Interviewer: What surface of the target does the binder cover?

Designer: A face of beta strands on a DUF5666 domain-containing protein, where threonines and a valine lie among arginines. The structures and outcomes here are all computed, not measured.

Interviewer: The target sequence is MNLSRRILPVMLLLPAAAMAQQPARRGPNGGPVVTADGHPIELVLSGTTLTLFVSEENGRPMSSARANGRVTVQAAGQTATVTLAPAEPNRLVGTLAAPLAPGARVVFTGTLSDGHRVTARYVVE

The starting minibinder, our first incumbent, is SPEAAYRAGEAFYRRLRNPELRRKLSKTLEMFRRARDAGASDDDLEPFVILVSNVYEDWLAEQ

Co-folded model of the target and the binder:
Amino acid sequence: MNLSRRILPVMLLLPAAAMAQQPARRGPNGGPVVTADGHPIELVLSGTTLTLFVSEENGRPMSSARANGRVTVQAAGQTATVTLAPAEPNRLVGTLAAPLAPGARVVFTGTLSDGHRVTARYVVE
Amino acid sequence: SPEAAYRAGEAFYRRLRNPELRRKLSKTLEMFRRARDAGASDDDLEPFVILVSNVYEDWLAEQ
């Protein structure tokens, strides 16, 4: 009567959790952050809505009330310039003709509420 | 300068073979030229200088 096989001693070596993670340049809203002239600026895309979240040099939200700017998008089927509108408390918002695919390039140029003229470049993930 | 970047973009277009990158560069140069001819300042032309360089960077990444 053969009731059992030899149990193989499987030594599961749990990997040491050396979390050598790649640096994440993601902001609190889940988008990539670029620091322009000391100001962290996060890009968020949702469908055809493009949002920039502007921050003070210390990372706190920065008023967008006196900010202005444009994005220029460069993708396989879309190269266009979009004017952004301020949206409280710290956003600049624009509407795209179509969603952007991963790999698209976005260039923000604008003036922040403190008078700094800035340029930020993004690659859509 | 924006004019120098535009001329470099045109020279690059003549040598560029990748069809997708040629379409991106062609559209970028069209927008750049239109903005220049409409009297855009150097600051307003800066995004197009960057877009030309983006196509060059994409081409380099494929080499």

How do they meet?

Designer: The binder's second helix lies by target Gln74 and Thr79. Its third crosses target Thr72, Val107 and Thr109, with acidic side chains reaching Arg105, Arg117 and Arg121.

Interviewer: After E57L, in the third helix, does the binder bind more or less avidly?

Designer: Far less avidly, the model predicts. Binder Glu57 forms salt bridges with target Arg105 and Arg121, whereas leucine makes no lasting contact and the binder moves. This positively charged patch probably needs the acid. The start remains the incumbent.

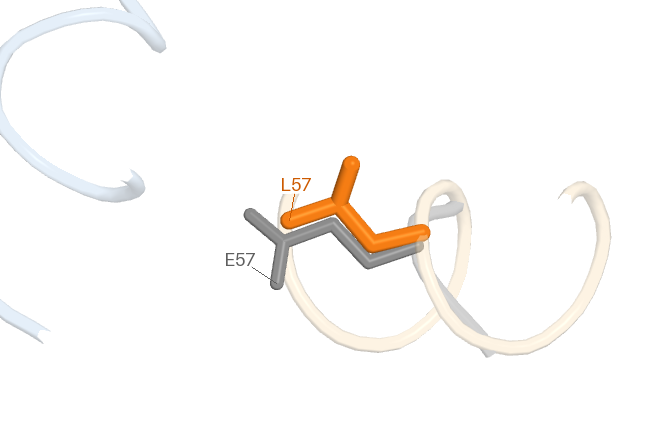
E57L is shown with the old side chain in gray and the new in orange; target residues, otherwise blue, are too distant to be drawn. Each close-up shows one of several predicted models, with close polar atoms joined by dashes; a bond that most other predictions lack is treated as absent in the text.

Interviewer: Would a mutant with E46N, N54W and V55Y, all in that helix, be preferred over the incumbent?

Designer: No, the incumbent is predicted to bind far better. In it, binder Glu46 hydrogen-bonds to target Thr119, Asn54 does so to Gln74, Arg105 and Arg121, and Val55 grazes Gln74. The mutant has no reliable placement, so I can't describe new contacts or blame any one edit.

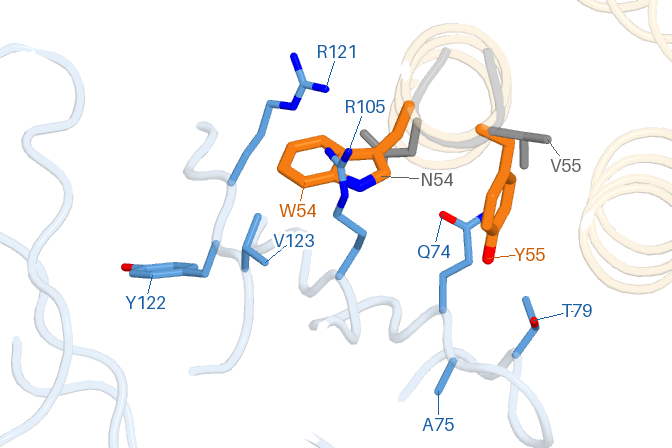
N54W and V55Y are overlaid on the earlier pose, near target Gln74, Arg105 and Arg121.

Interviewer: Should N54V be avoided?

Designer: Not necessarily; it's predicted to be neutral, and the incumbent stays. Valine gives up the asparagine's hydrogen bonds but still rests against target Arg105, while binder Pro47 and Leu51 gain contact with target Val107. Those hydrogen bonds seem replaceable.

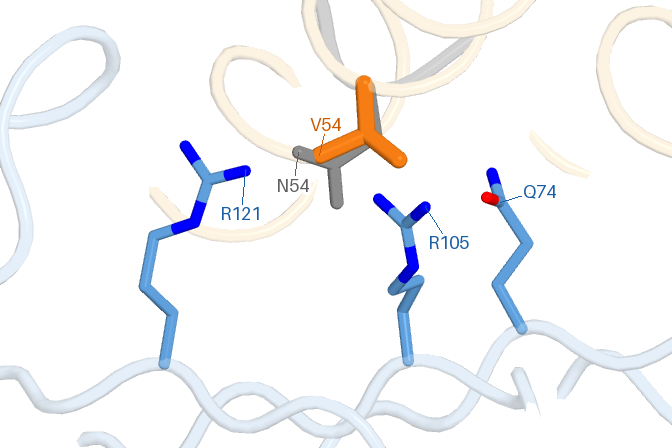
N54V is shown with target Gln74, Arg105 and Arg121.

Interviewer: After K27S, in the second helix, is binding more or less avid?

Designer: More avid, by the prediction, so this mutant becomes the incumbent. The lysine simply leans on target Thr79; serine hydrogen-bonds to it and touches Gln78. The binder resettles, and its Thr28 also hydrogen-bonds to Thr79. A short polar side chain may let the helix fit this strand more closely.

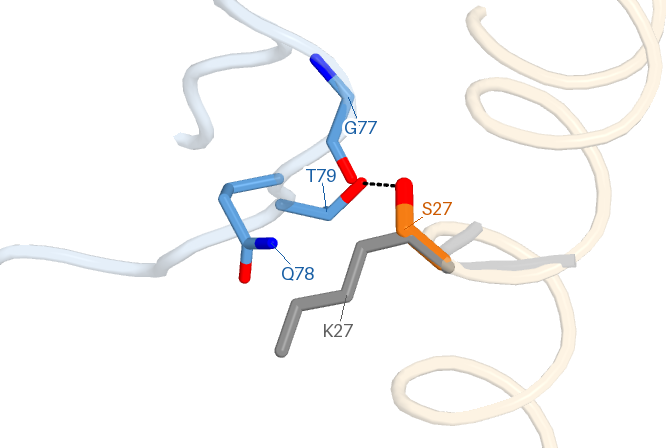
K27S is shown with target Gly77, Gln78 and Thr79.

Interviewer: Would the L51F mutant be preferred?

Designer: No, its modelled binding is much weaker. Binder Leu51, midway along the third helix, nestles among target Thr72, Gln74 and Val107. Phenylalanine also reaches Val73, Thr79 and Arg105, but the binder shifts and its Thr28 loses a backbone hydrogen bond with Thr79. The ring may touch more while fitting less well.

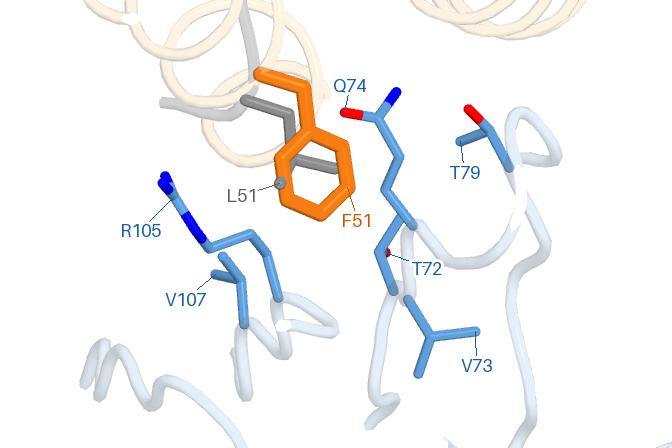
L51F is shown with target Thr72, Val73, Gln74, Thr79, Arg105 and Val107.

Interviewer: Should the second-helix combination K24Q, S27R and M31A be avoided?

Designer: Yes, predicted binding drops steeply. Binder Gln24 sits more firmly on target Gln74 than the lysine does, and Ala31 keeps the methionine's contact with Thr79. Arg27 trades the serine's hydrogen bond to Thr79 for one to the Gly77 backbone. That trade could be costly, but the edits aren't separated.

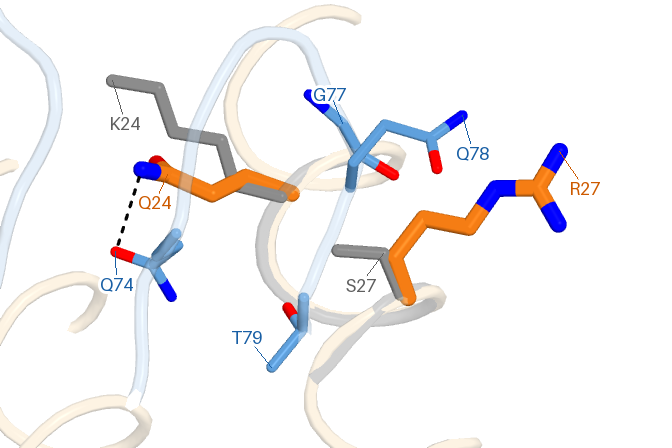
S27R and K24Q are shown with target Gln74, Gly77, Gln78 and Thr79.

Interviewer: After N54R, does the binder hold on more or less avidly?

Designer: Much less avidly, it seems from the model. Like the asparagine, arginine lies against target Arg105, but it brings positive charge right beside positive charge. Repulsion is the likely cause.

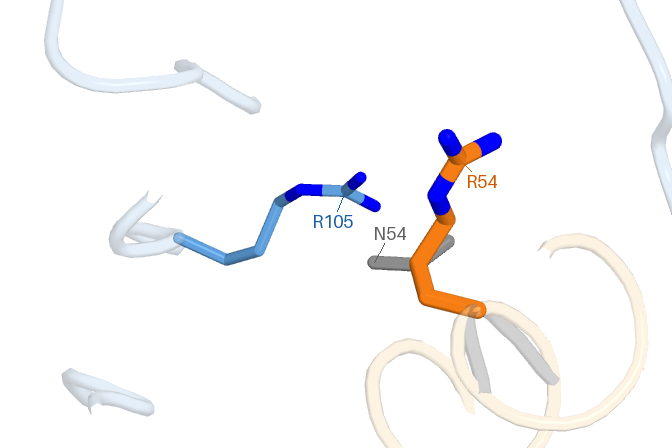
N54R is shown with target Arg105.

Interviewer: Would the I50W mutant, changed in the third helix, be preferred?

Designer: No, the incumbent is expected to bind far better. Binder Ile50 covers target Val107 and Arg121. Tryptophan adds Arg105, but the binder is displaced, losing the hydrogen bond from its Glu46 to target Thr119. The ring is probably too bulky here.

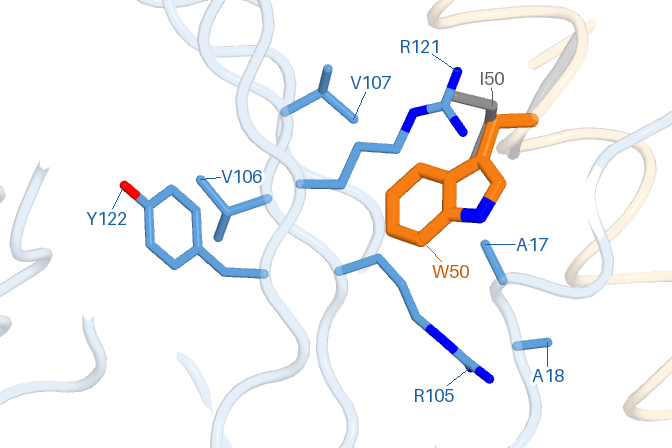
I50W is shown with target residues including Arg105, Val107 and Arg121.

Interviewer: Should P47K, one turn earlier, be avoided?

Designer: Yes, computed binding falls sharply. Binder Pro47 fits against target Thr72, Val107 and Thr109, and with lysine the model finds no convincing arrangement. A long, charged side chain presumably suits this compact, uncharged spot poorly.

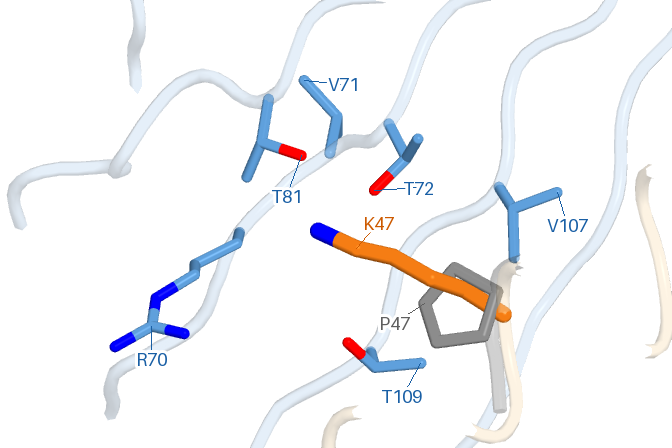
P47K is overlaid on the earlier pose, near target Arg70, Thr72, Val107 and Thr109.

Interviewer: After M31F, is binding more or less avid?

Designer: Less avid, in the prediction. Binder Met31 rests on target Thr79; phenylalanine extends to Ala80 as well, and the binder repositions. The contacts don't clearly explain the loss, though a rigid ring may be harder to accommodate.

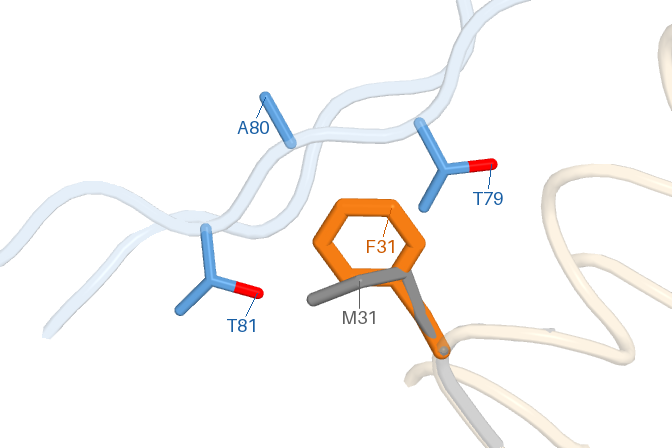
M31F is shown with target Thr79, Ala80 and Thr81.

Interviewer: Would a mutant carrying M31I, P47E and I50V be preferred?

Designer: No, it's predicted to bind far worse. Binder Ile31 only skims target Thr79. Glu47 gains a salt bridge with Arg70 and a hydrogen bond to Thr72, but lacks the proline's contact with Val107 and Thr109. Val50 keeps Val107, leaves Arg121 and meets Pro15 and Ala18. Whichever edit is responsible, the new salt bridge doesn't compensate.

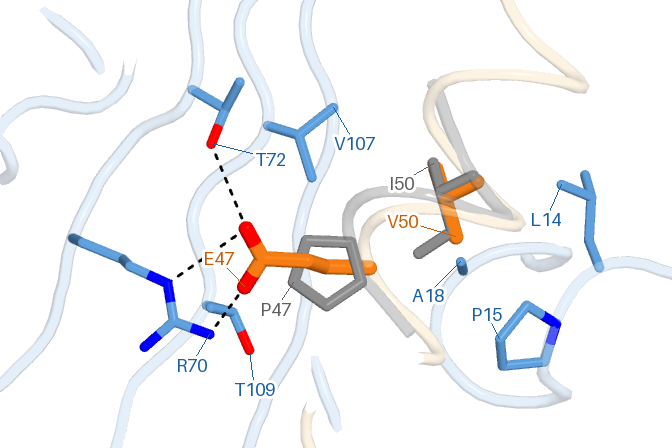
I50V and P47E are shown with target residues including Arg70, Thr72, Val107 and Thr109.

Interviewer: Should N54W on its own be avoided?

Designer: No, it boosts predicted binding, and joins K27S in the incumbent. Where the asparagine meets only target Arg105, tryptophan spreads across Arg105, Arg121 and Val123. Broad aromatic rings can stack against arginines, which may explain the gain. The binder also adjusts, bringing its Phe48 onto target Thr79. The earlier loss with this edit therefore probably involves E46N, V55Y or that combination.

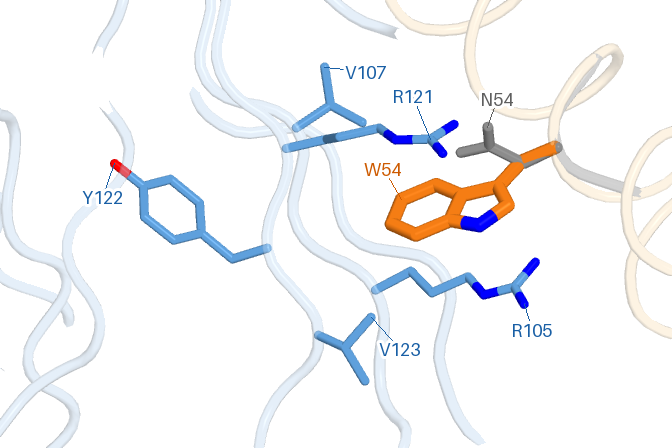
N54W is shown with target Arg105, Val107, Arg121, Tyr122 and Val123.

Interviewer: After R23Q, in the second helix, is binding more or less avid?

Designer: Apparently neither; modelled binding looks unchanged, so the edit isn't kept. The arginine just brushes target Gly77, in a loop, while glutamine hydrogen-bonds to its backbone. At the rim of the site, that bond may merely replace one to water.

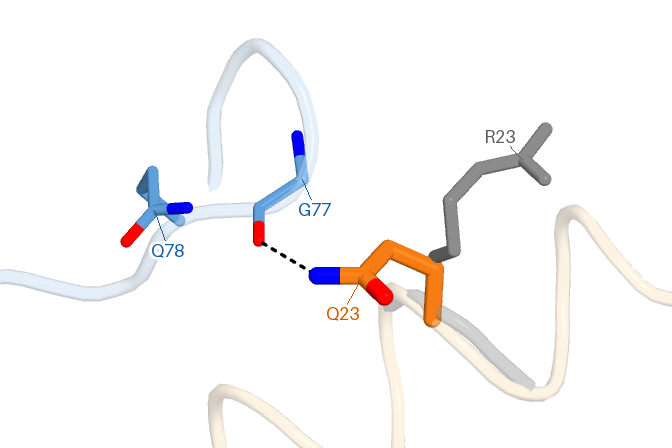
R23Q is shown with target Gly77 and Gln78.

Interviewer: Would the L51V mutant be preferred?

Designer: No, the incumbent wins by a wide predicted margin. Valine retains target Gln74 but loses the leucine's contact with Thr72 and Val107, and the binder slides. With phenylalanine also faring badly, this spot seems to need leucine's size and shape.

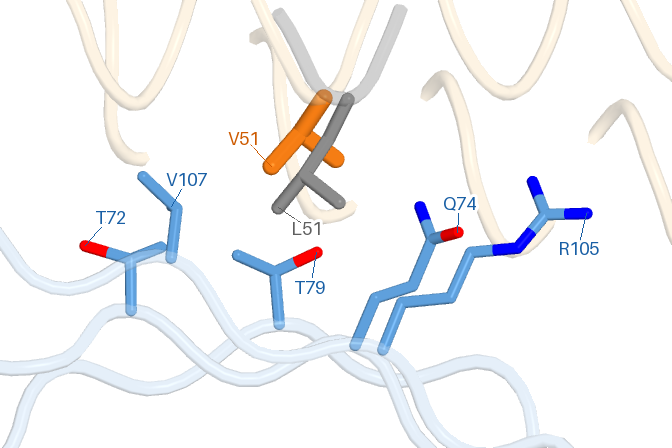
L51V is shown with target Thr72, Gln74, Thr79, Arg105 and Val107.

Interviewer: Should A4I, R15G and I50M together be avoided?

Designer: Not necessarily; the set is neutral in the model, and the incumbent stands. In the binder's first helix, neither alanine nor isoleucine at position 4 holds the target, and Gly15 loses the arginine's contact with target Leu3. Met50 keeps Val107 and adds Thr119 and Arg121. A flexible chain may fit where tryptophan doesn't, though opposing effects could be cancelling.

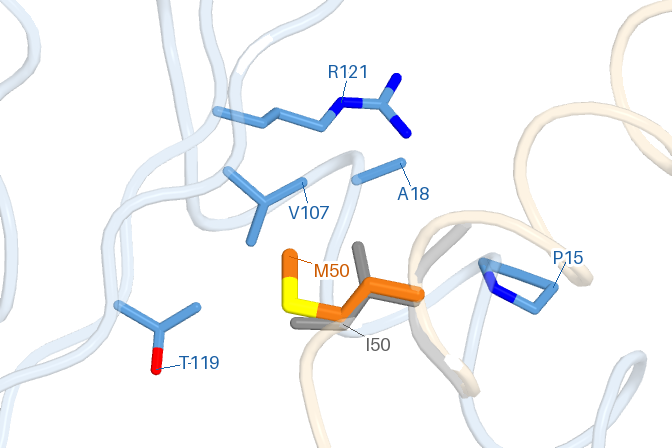
I50M is shown with target residues including Val107, Thr119 and Arg121.

Interviewer: After W54F, is binding more or less avid?

Designer: Less avid, according to the model. Phenylalanine still lies against target Arg105 and Arg121 but falls short of Val123, and binder Phe48 leaves target Thr79. Tryptophan's longer reach seems to matter, so it stays.

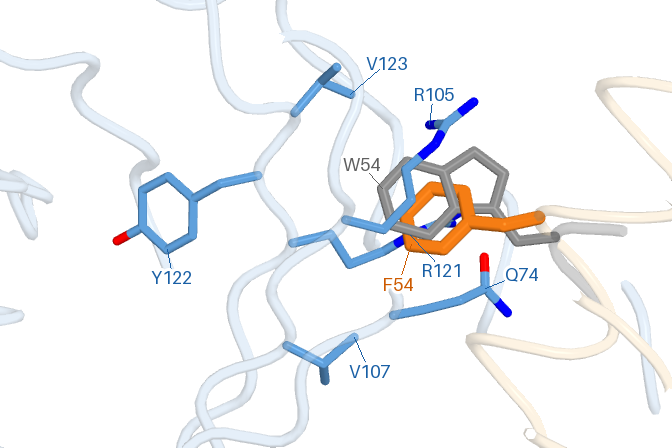
W54F is shown with target residues including Arg105, Arg121 and Val123.

Interviewer: Would a mutant with K24A, T28I and M31A be preferred?

Designer: Yes, it's predicted to bind better and becomes the incumbent. Binder Lys24 touches target Gln74 but sits near the like-charged Arg105; alanine hardly reaches either. Ile28 replaces the threonine's side-chain hydrogen bonds with close contact on Gln74, keeping the backbone bond with Thr79. Ala31 still touches Thr79. Less repulsion and snugger packing are plausible reasons, but no edit can be credited alone.

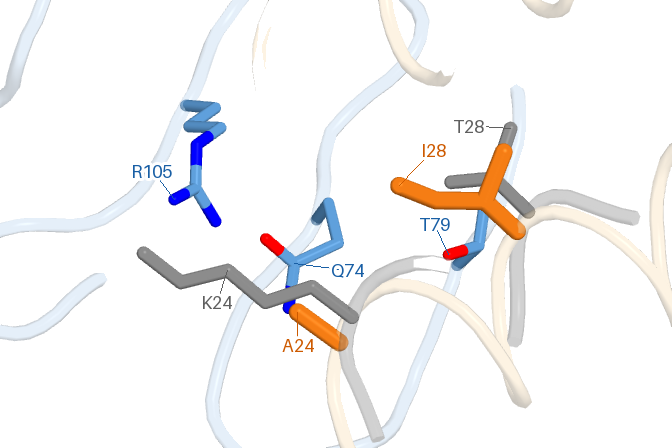
T28I and K24A are shown with target Gln74, Thr79 and Arg105.

Interviewer: Which design is best overall?

Designer: That one, carrying K24A, K27S, T28I, M31A and N54W. It's predicted to bind far better than the start, with a confidently modelled interface. Its sequence is SPEAAYRAGEAFYRRLRNPELRRALSSILEAFRRARDAGASDDDLEPFVILVSWVYEDWLAEQ

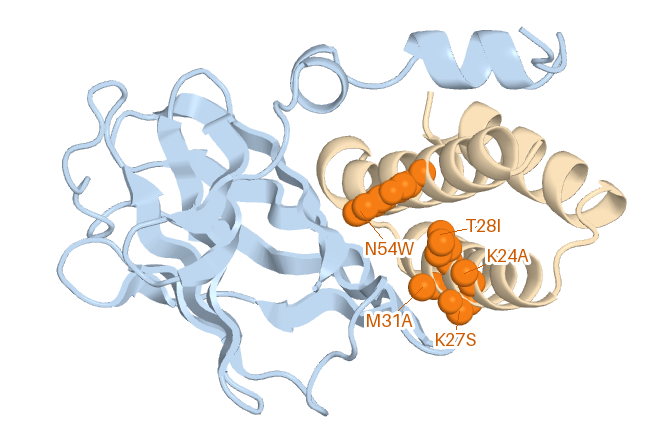
The final complex shows the target in pale blue and the binder in pale orange, with side chains that differ from the start as orange spheres.

Interviewer: So what does this target want from a binder?

Designer: The predictions favor a closely fitted nonpolar center: binder Pro47 and Leu51 over target Thr72 and Val107, with isoleucine, or perhaps methionine, at 50. They favor tryptophan at binder position 54, spanning target Arg105, Arg121 and Val123. Around it, acids meet the target's arginines: binder Glu57 with Arg121, Asp58 with Arg105, Asp43 with Arg117 and Asp44 with Arg70, though only Glu57 is probed by an edit. Along target Gln74 and Thr79, they favor binder Ser27 and, as a set, Ala24, Ile28 and Ala31.

They disfavor arginine at binder position 54, lysine at 47, losing the acid at 57, shrinking Leu51, and aromatic rings at 31, 50 or 51. Extra contact seems to help only where the side chain suits the space and the charge around it.